Reading a minibinder's interface with CheW

The target is the chemotaxis protein CheW from Methylobacterium, possibly a single domain of it. CheW proteins couple bacterial chemoreceptors to the kinase CheA. The site is made mostly of strands and loops, with nonpolar side chains lying among charged ones.

Target sequence: MDKTPPPAGAANKTPPPAGAAYLLLDVAGVPCALPRAAVSEVLPLPNLFRPPTLGPLLAGFLNLGGEPVPVVDLARLFGLRAEAREPGAYDHLVLAADRATAFLVDRASDLVTVAPEAVRPVSGRQTLNGCVEAEITLGDRLVHALAPGRILTVEEQERLSALTRAAQERLAALSAG

Starting 63-residue minibinder: MPFDYRESPSYRAAVEELAEELGDREEARRRLDRFFERYAGQEPQNDRAFAASRRIIVELLLR

Computed backbone of the complex, before any changes:
């Protein structure tokens, strides 16, 4: 993005960063990352609104100022867990930049600036529901950089919208009481 | 014991870090409280997860 290259540095010596910023995540033991620009907020996992019909993708809904935001269980979406589990001690939500979707992860561990030579684009490969755009080398670890626009298929997005509308109706009914 | 995030060590550390960057402790507190108020009733139930993500949350609130 040409408009706003982020500066980096400590104290008042903040030269521009040489690379790209990523939020580092753990999804069922798999190191993942999202571009910083794809992230609005990160929060420790709250109690979610869980209407009776959630389907296989959702952990529940985050109530954001009275509006339900679907929370996608990334470990289940990626086929890394078959069933929902009790919340872990470090579970977090990552609210997408458009605030329309949130992602449940096992840990949000760091925001890092990564040198361009550490980022290797991945093309023509199927990994993690087809949404990995690059692999990042951090020390001796390999981290899968996710393409935000490819995390959900069109069909999954449509199903999410239908479930979100149903959740909206239920939240509105609870508020009327 | 009910958990009050405002009394947690991580909240205090987050306010201090944000205030240092903003030059204004009251503004730092307002941003952090506004963050948690958006999620009222859904706040963290213990300090452990918040402590793990404190620096990330502060960094995101600086923009």
């Amino acid at each position: 993005m040409d408009k706003t290259p982020p500066p980096a540095g400590a104290a008042n010596k903040t030269p521009p960063p040489a690379g790209a910023a990523y939020l580092l995540l753990d999804v069922a033991g798999v190191p993942c990352a999202l571009p910083r620009a794809a992230v609005s907020e990160v929060l420790p996992l709250p109690n979610l609104f869980r209407p009776p019909t959630l389907g296989p993708l959702l952990a529940g809904f985050l109530n954001l100022g009275g509006e339900p935001v679907p929370v996608v269980d990334l470990a289940r979406l990626f086929g890394l867990r078959a069933e929902a589990r009790e919340p872990g001690a470090y579970d977090h939500l990552v609210l997408a930049a458009d605030r329309a979707t949130a992602f449940l992860v096992d840990r949000a561990s760091d925001l890092v600036t990564v040198a361009p030579e550490a980022v290797r684009p991945v093309s023509g490969r199927q990994t993690l529901n087809g949404c990995v755009e690059a692999e990042i080398t951090l020390g001796d670890r390999l981290v899968h950089a996710l393409a935000p626009g490819r995390i959900l298929t069109v069909e999954e997005q449509e199903r999410l919208s239908a479930l979100t509308r149903a959740a909206q109706e239920r939240l509105a009914a609870l508020s009327a009481g | 014991m009910p958990f009050d995030y405002r009394e947690s060590p991580s909240y205090r550390a987050a306010v201090e870090e944000l205030a240092e960057e903003l030059g204004d402790r009251e503004e730092a507190r307002r941003r952090l409280d506004r963050f948690f108020e958006r999620y009222a009733g859904q706040e963290p139930q213990n300090d452990r997860a918040f402590a793990a993500s404190r620096r990330i949350i502060v960094e995101l609130l600086l923009r």

Every structure and outcome here is a prediction, and none rests on a binding measurement. Each candidate applies swaps to the current lead, initially the starting design. Swapped residues always belong to the binder.

Candidate 1 makes Y39F and A52L. In helix 2, Y39 hydrogen-bonds to target E41 and lies against L43, L62 and L64; in helix 3, A52 touches target Y90. The predicted loss is large, and the binder has no reliable placement. Removing the hydroxyl that bonds to E41 may be responsible, though the bulkier leucine could contribute.

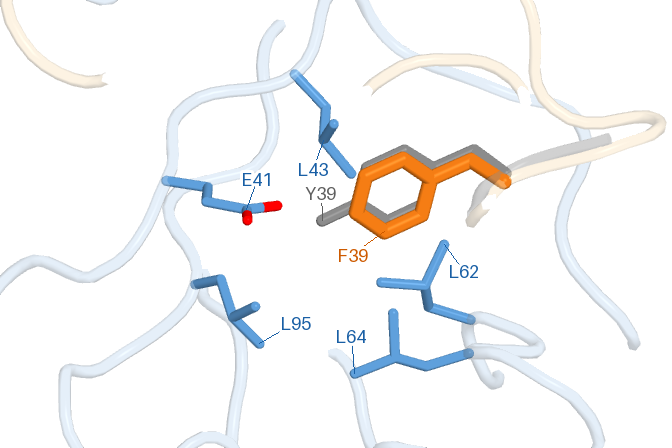
Y39F near target E41, L43, L62 and L64, with the old side chain gray, the new one orange and target residues blue. Throughout, dashed lines are the polar contacts of just the one model drawn; the discussion ignores those that don't recur across predictions.

Candidate 2 pairs R38M with I57E. R38, in helix 2, forms a salt bridge with target E41, while I57, in helix 3, grazes target V42 and P44. By the model, binding is far less likely. No dependable pose emerges, plausibly because a charge pair disappears while an acid arrives beside nonpolar residues.

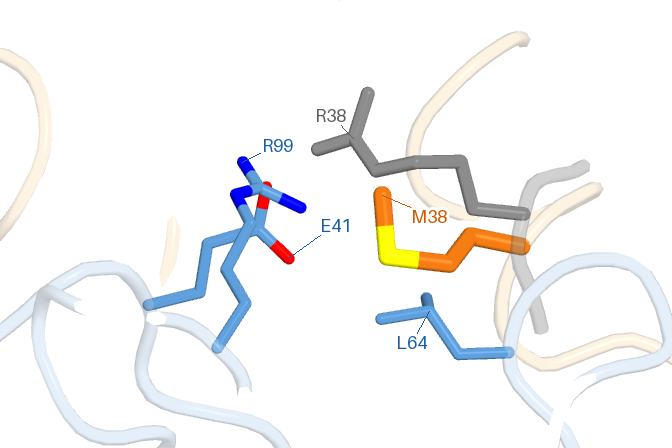
R38M, laid onto the earlier design's pose, near target E41, L64 and R99.

Candidate 3 carries F35M and E43Q. F35, in helix 2, rests on target E41 and L43; loop residue E43 has no steady partner. A predicted gain makes this the current lead. Both new side chains touch the target only lightly, but binder R38 and Q42 gain hydrogen bonds to its backbone. Flexible methionine may let the region settle, though neither swap is tested alone.

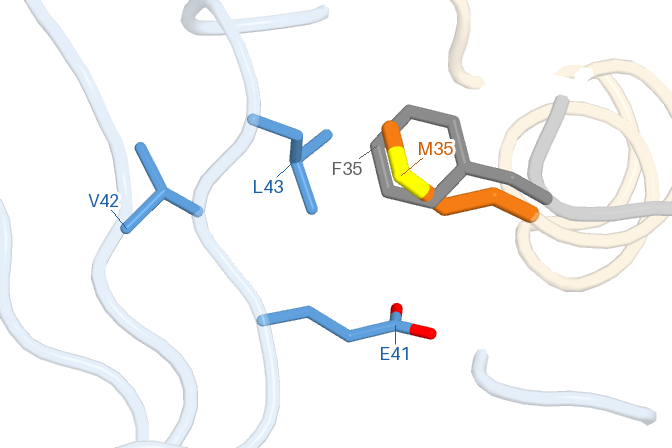
F35M beside target E41, V42 and L43.

Candidate 4 combines N46D, A49K and E59A. Loop residue N46 has no steady contact. In helix 3, A49 touches target P44 and makes a backbone hydrogen bond to H92, while E59 pairs with target R36. The result is a predicted loss. K49 reaches target G88 and A89 without finding a charge partner, the R36 salt bridge goes, and binder R48 leaves target Y90.

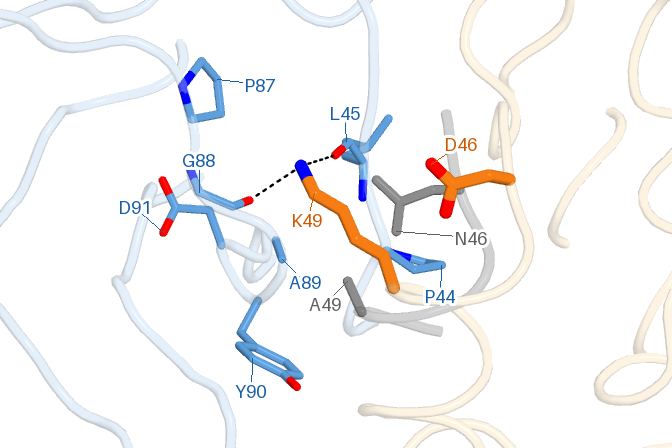
A49K and N46D near target P44, G88, A89 and Y90.

Candidate 5 tries just N46D and A49K, again replacing the alanine against target P44. It is also less likely to bind, by the model, so E59A cannot be the whole explanation. K49 makes the same contacts and binder R48 again leaves target Y90, suggesting that lysine disturbs its neighbor here.

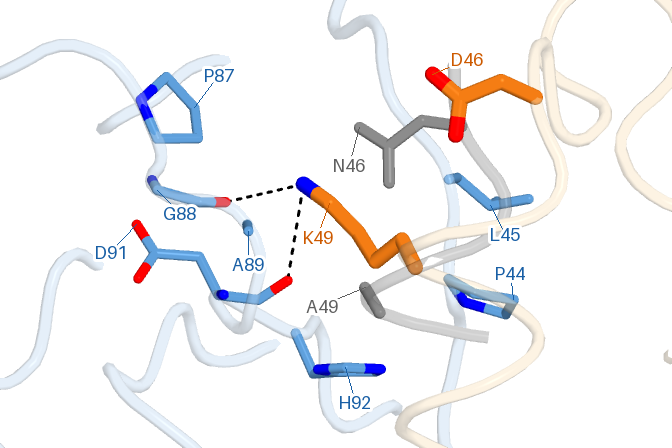
A49K and N46D near target G88, A89 and H92.

Candidate 6 is F50I, at a helix 3 position that brushes target P44. A predicted loss follows. Isoleucine keeps that light touch and helix 2 gains contacts, but binder Q42, P44 and R48 each lose some packing. The phenylalanine may help hold the binder's loop in shape.

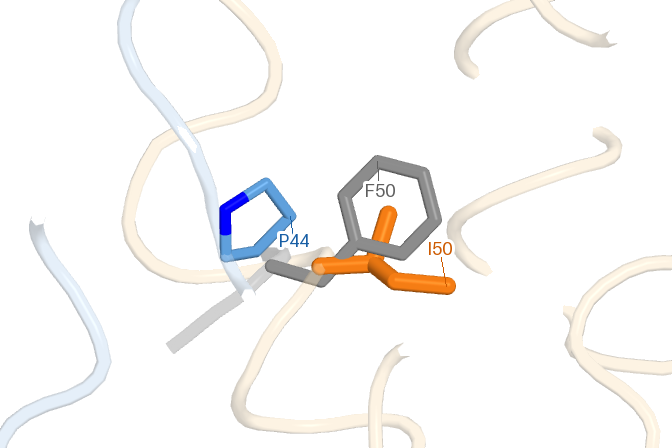
F50I beside target P44.

Candidate 7 joins Q45L and I56F. Loop residue Q45 touches target N47, and I56, in helix 3, nestles among target L23, V42, A108, S109 and D110. The model finds binding much less likely and cannot place the binder with confidence. A ring may be too large for the isoleucine's niche.

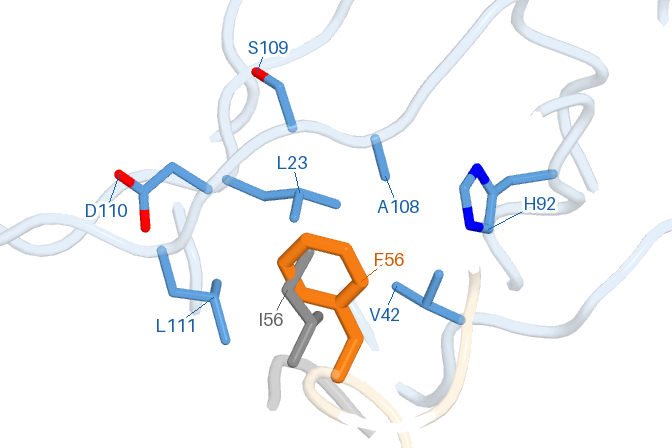
I56F among target L23, V42, A108 and D110.

Candidate 8 changes only the isoleucine in that niche, with I56Y. Again the predicted loss is large and the pose uncertain. This single swap strengthens the inference that the space suits a compact aliphatic side chain better than an aromatic one.

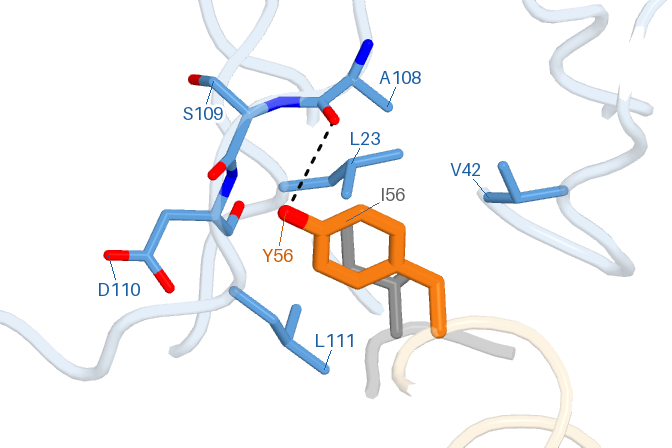
I56Y among target L23, V42, A108 and S109.

Candidate 9 brings M35F, Q45P and A49F. M35 skims target E41, V42 and L43, Q45 meets target N47, and A49 sits on target P44. Predicted binding falls sharply, leaving no trustworthy pose. Proline could distort the loop, or either ring could crowd the interface.

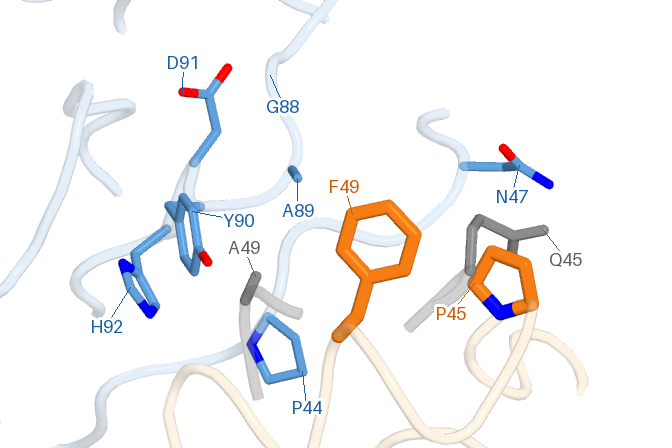
A49F and Q45P near target P44, N47 and H92.

Candidate 10 makes Q42H, R48L and I57W. From the loop, Q42 hydrogen-bonds to the backbone of target N47, F61 and N63; R48 touches target Y90, and I57 grazes target V42 and P44. This is a large predicted loss, with no convincing placement. Histidine probably cannot reproduce glutamine's bonds, although the other swaps may matter as much.

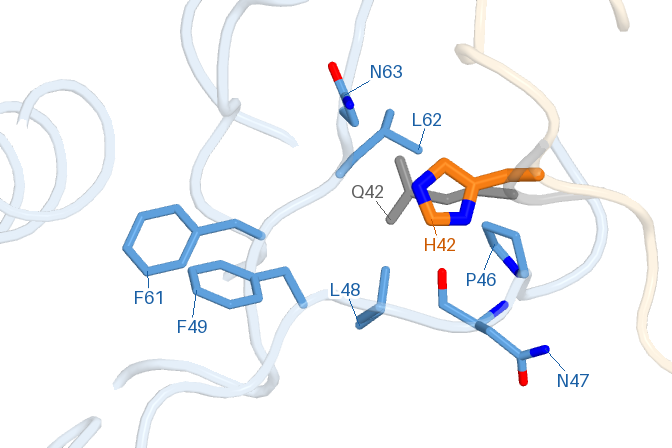
Q42H near target N47, F61 and N63.

Candidate 11, R38Y, replaces the arginine paired with target E41. By the model it is less likely to bind. Tyrosine keeps the contacts with target L64 and G65, but the salt bridge vanishes, as do binder Q42's bonds to target N47 and F61. The positive charge seems useful despite nearby target R99.

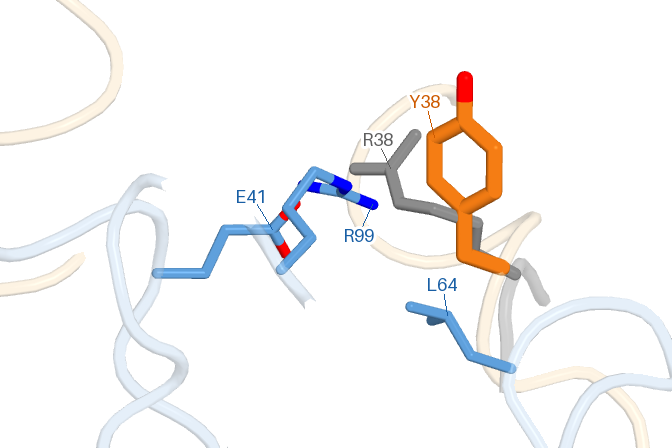
R38Y near target E41, L64 and R99.

Candidate 12 is S53A, in helix 3, where serine touches and hydrogen-bonds to target H92. It brings a predicted gain and becomes the current lead. Alanine still rests on H92, while binder M35 firms up against target E41 and binder R48 reaches target A89. Burying a hydroxyl costs its bonds to water, and this hydrogen bond may not have repaid that cost. Alanine also favors a helix.

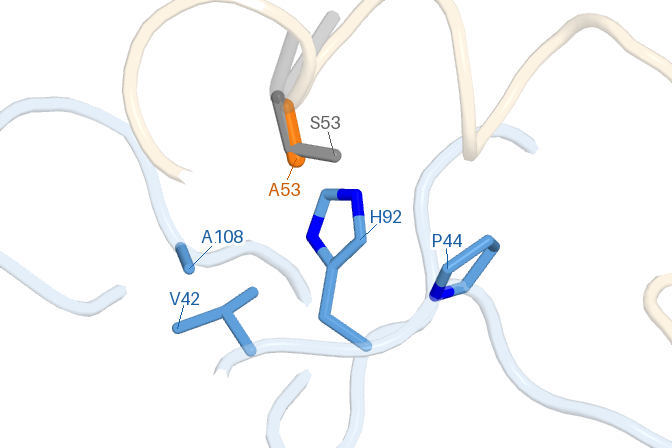
S53A near target V42, P44 and H92.

Candidate 13 combines M35L, A49P and E59A. M35 lies on target E41 and L43, A49 on target P44 and Y90, and E59 on target L111. The predicted loss is large. Contacts with Y90 and L111 slip, but such modest changes hardly explain it; proline may strain helix 3.

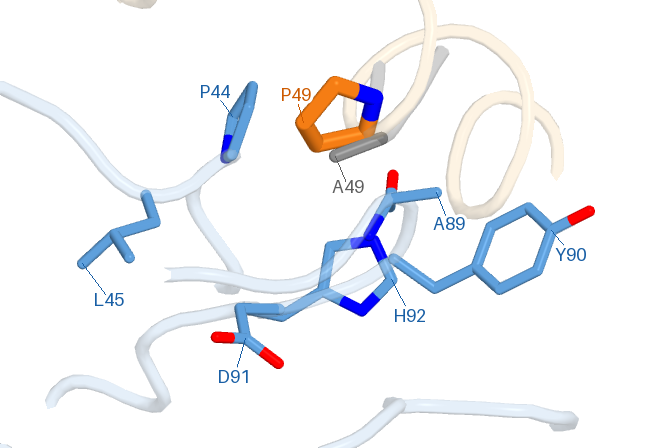
A49P near target P44, Y90 and H92.

Candidate 14, A52F, enlarges the alanine facing target Y90. The model rates it less likely to bind, even though the ring keeps Y90 and adds target R107 and S109. The contacts do not explain this, and they show that touching more surface need not help.

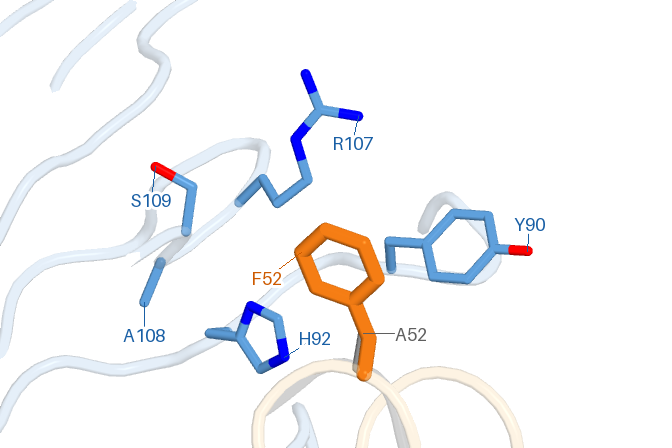
A52F near target Y90, R107 and S109.

Candidate 15 applies N46D, A49K and E59A to the current lead, which now carries A53. N46 has no steady partner, A49 contacts target P44, Y90 and H92, and E59 touches target L111. The outcome is a predicted gain, and all three swaps carry forward. Binder K49 and R48 both form salt bridges with target D91, while D46 and A59 make little or no contact. These same swaps lost ground in candidate 4, so S53A changes their effect, perhaps by letting helix 3 sit where its charges reach D91.

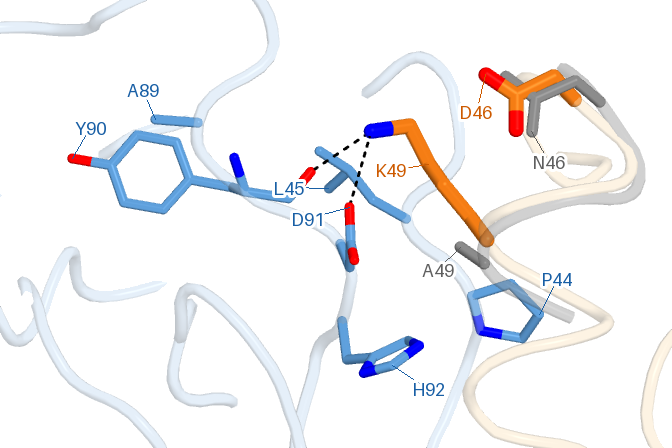
A49K and N46D near target Y90, D91 and H92.

Candidate 16 is A40Y, at a loop position against target N63. It gives a predicted loss. Tyrosine still touches N63, but binder Q42 loses its bond to target F61 and binder R48 its bridge to target D91. The added bulk may shift the whole binder.

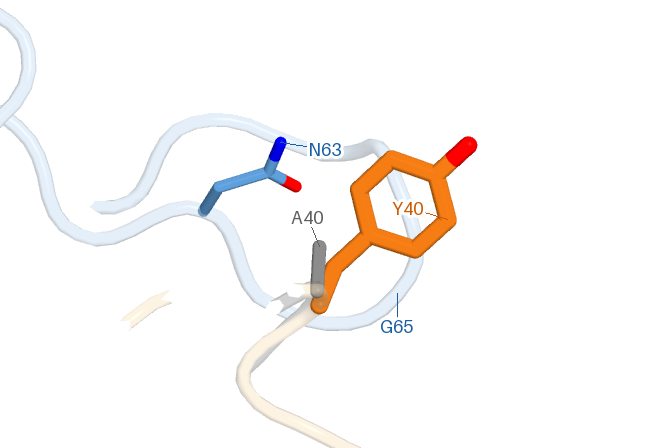
A40Y beside target N63 and G65.

Candidate 17 pairs L60D with R63M. L60, in helix 3, covers target E41 and V42, while terminal R63 brushes target R36 and S40. Binding becomes far less likely, by the model. D60 trades the leucine's packing for a salt bridge with target R36, and M63 finds no steady partner. The new charge pair probably cannot replace the nonpolar contact.

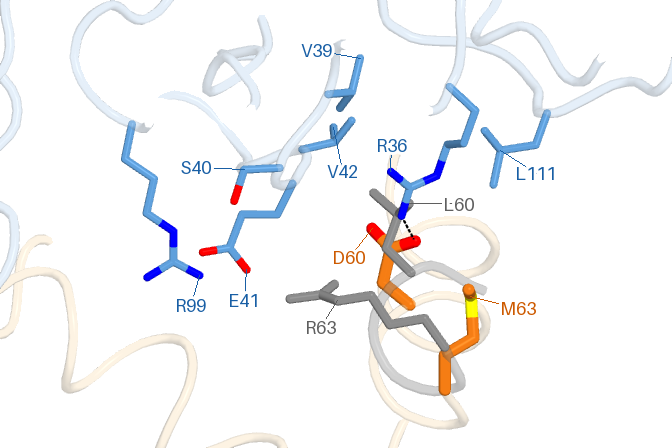
L60D and R63M near target R36, E41 and V42.

Candidate 18 tests R38M alone, changing the arginine that bridges to target E41. A large predicted loss results. Methionine retains target L64 and G65, but the E41 bridge is gone, along with the distant bridges to target D91. Taken with R38Y, this suggests that the charge helps position the binder.

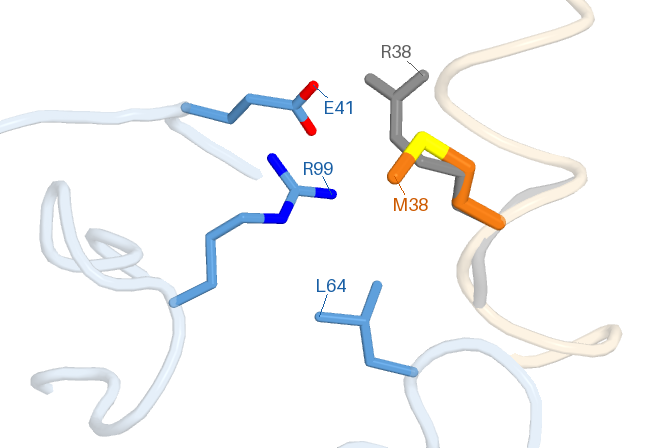
R38M near target E41, L64 and R99.

Candidate 19 makes K49N, F50W and A53S. K49 pairs with target D91, F50 lies on target P44, and A53 on target H92. The model predicts a steep loss. S53 regains its hydrogen bond to H92, but N49 and W50 only graze the target, and the binder's loop loses bonds to target F61 and L45. The missing lysine salt bridge is one likely cause among several.

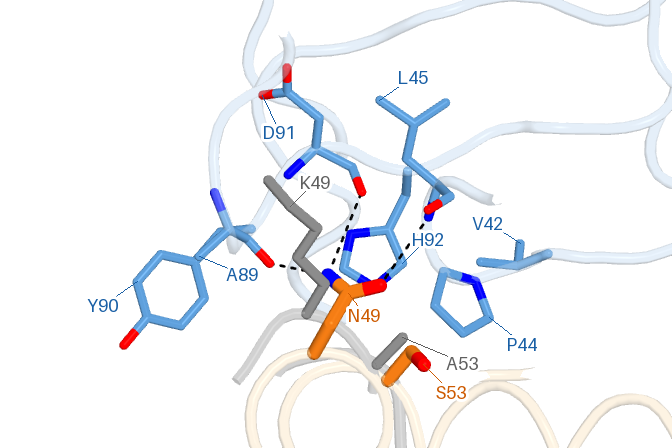
K49N and A53S near target P44, D91 and H92.

The best design overall is candidate 15, carrying F35M, E43Q, N46D, A49K, S53A and E59A. By the model it is far more likely to bind than the start, and its interface is predicted with confidence.

Final sequence: MPFDYRESPSYRAAVEELAEELGDREEARRRLDRMFERYAGQQPQDDRKFAAARRIIVALLLR

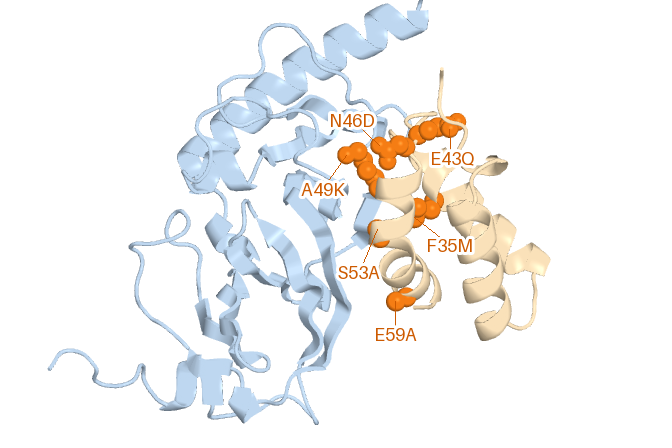
The final complex, with the target pale blue, the binder pale orange and side chains that differ from the start as orange spheres.

The predictions favor a binder that meets target E41 with arginine at 38 and tyrosine at 39, whose ring also covers target L43, L62 and L64. In the binder's loop, glutamines at 42 and 45 supply hydrogen bonds to the target's backbone. Methionine at 35 with glutamine at 43 is favored as a pair.

Along helix 3, the predictions favor alanine at 53 against target H92, isoleucine at 56 beside target L23 and V42, phenylalanine at 50 and leucine at 60. Positive side chains at 48 and 49 can engage target D91, though that appears only with alanine at 53. The changes to avoid, by the model, are an uncharged residue at 38, aromatic rings at 40, 52 or 56 and, less certainly, proline at 45 or 49 and acids at 57 or 60.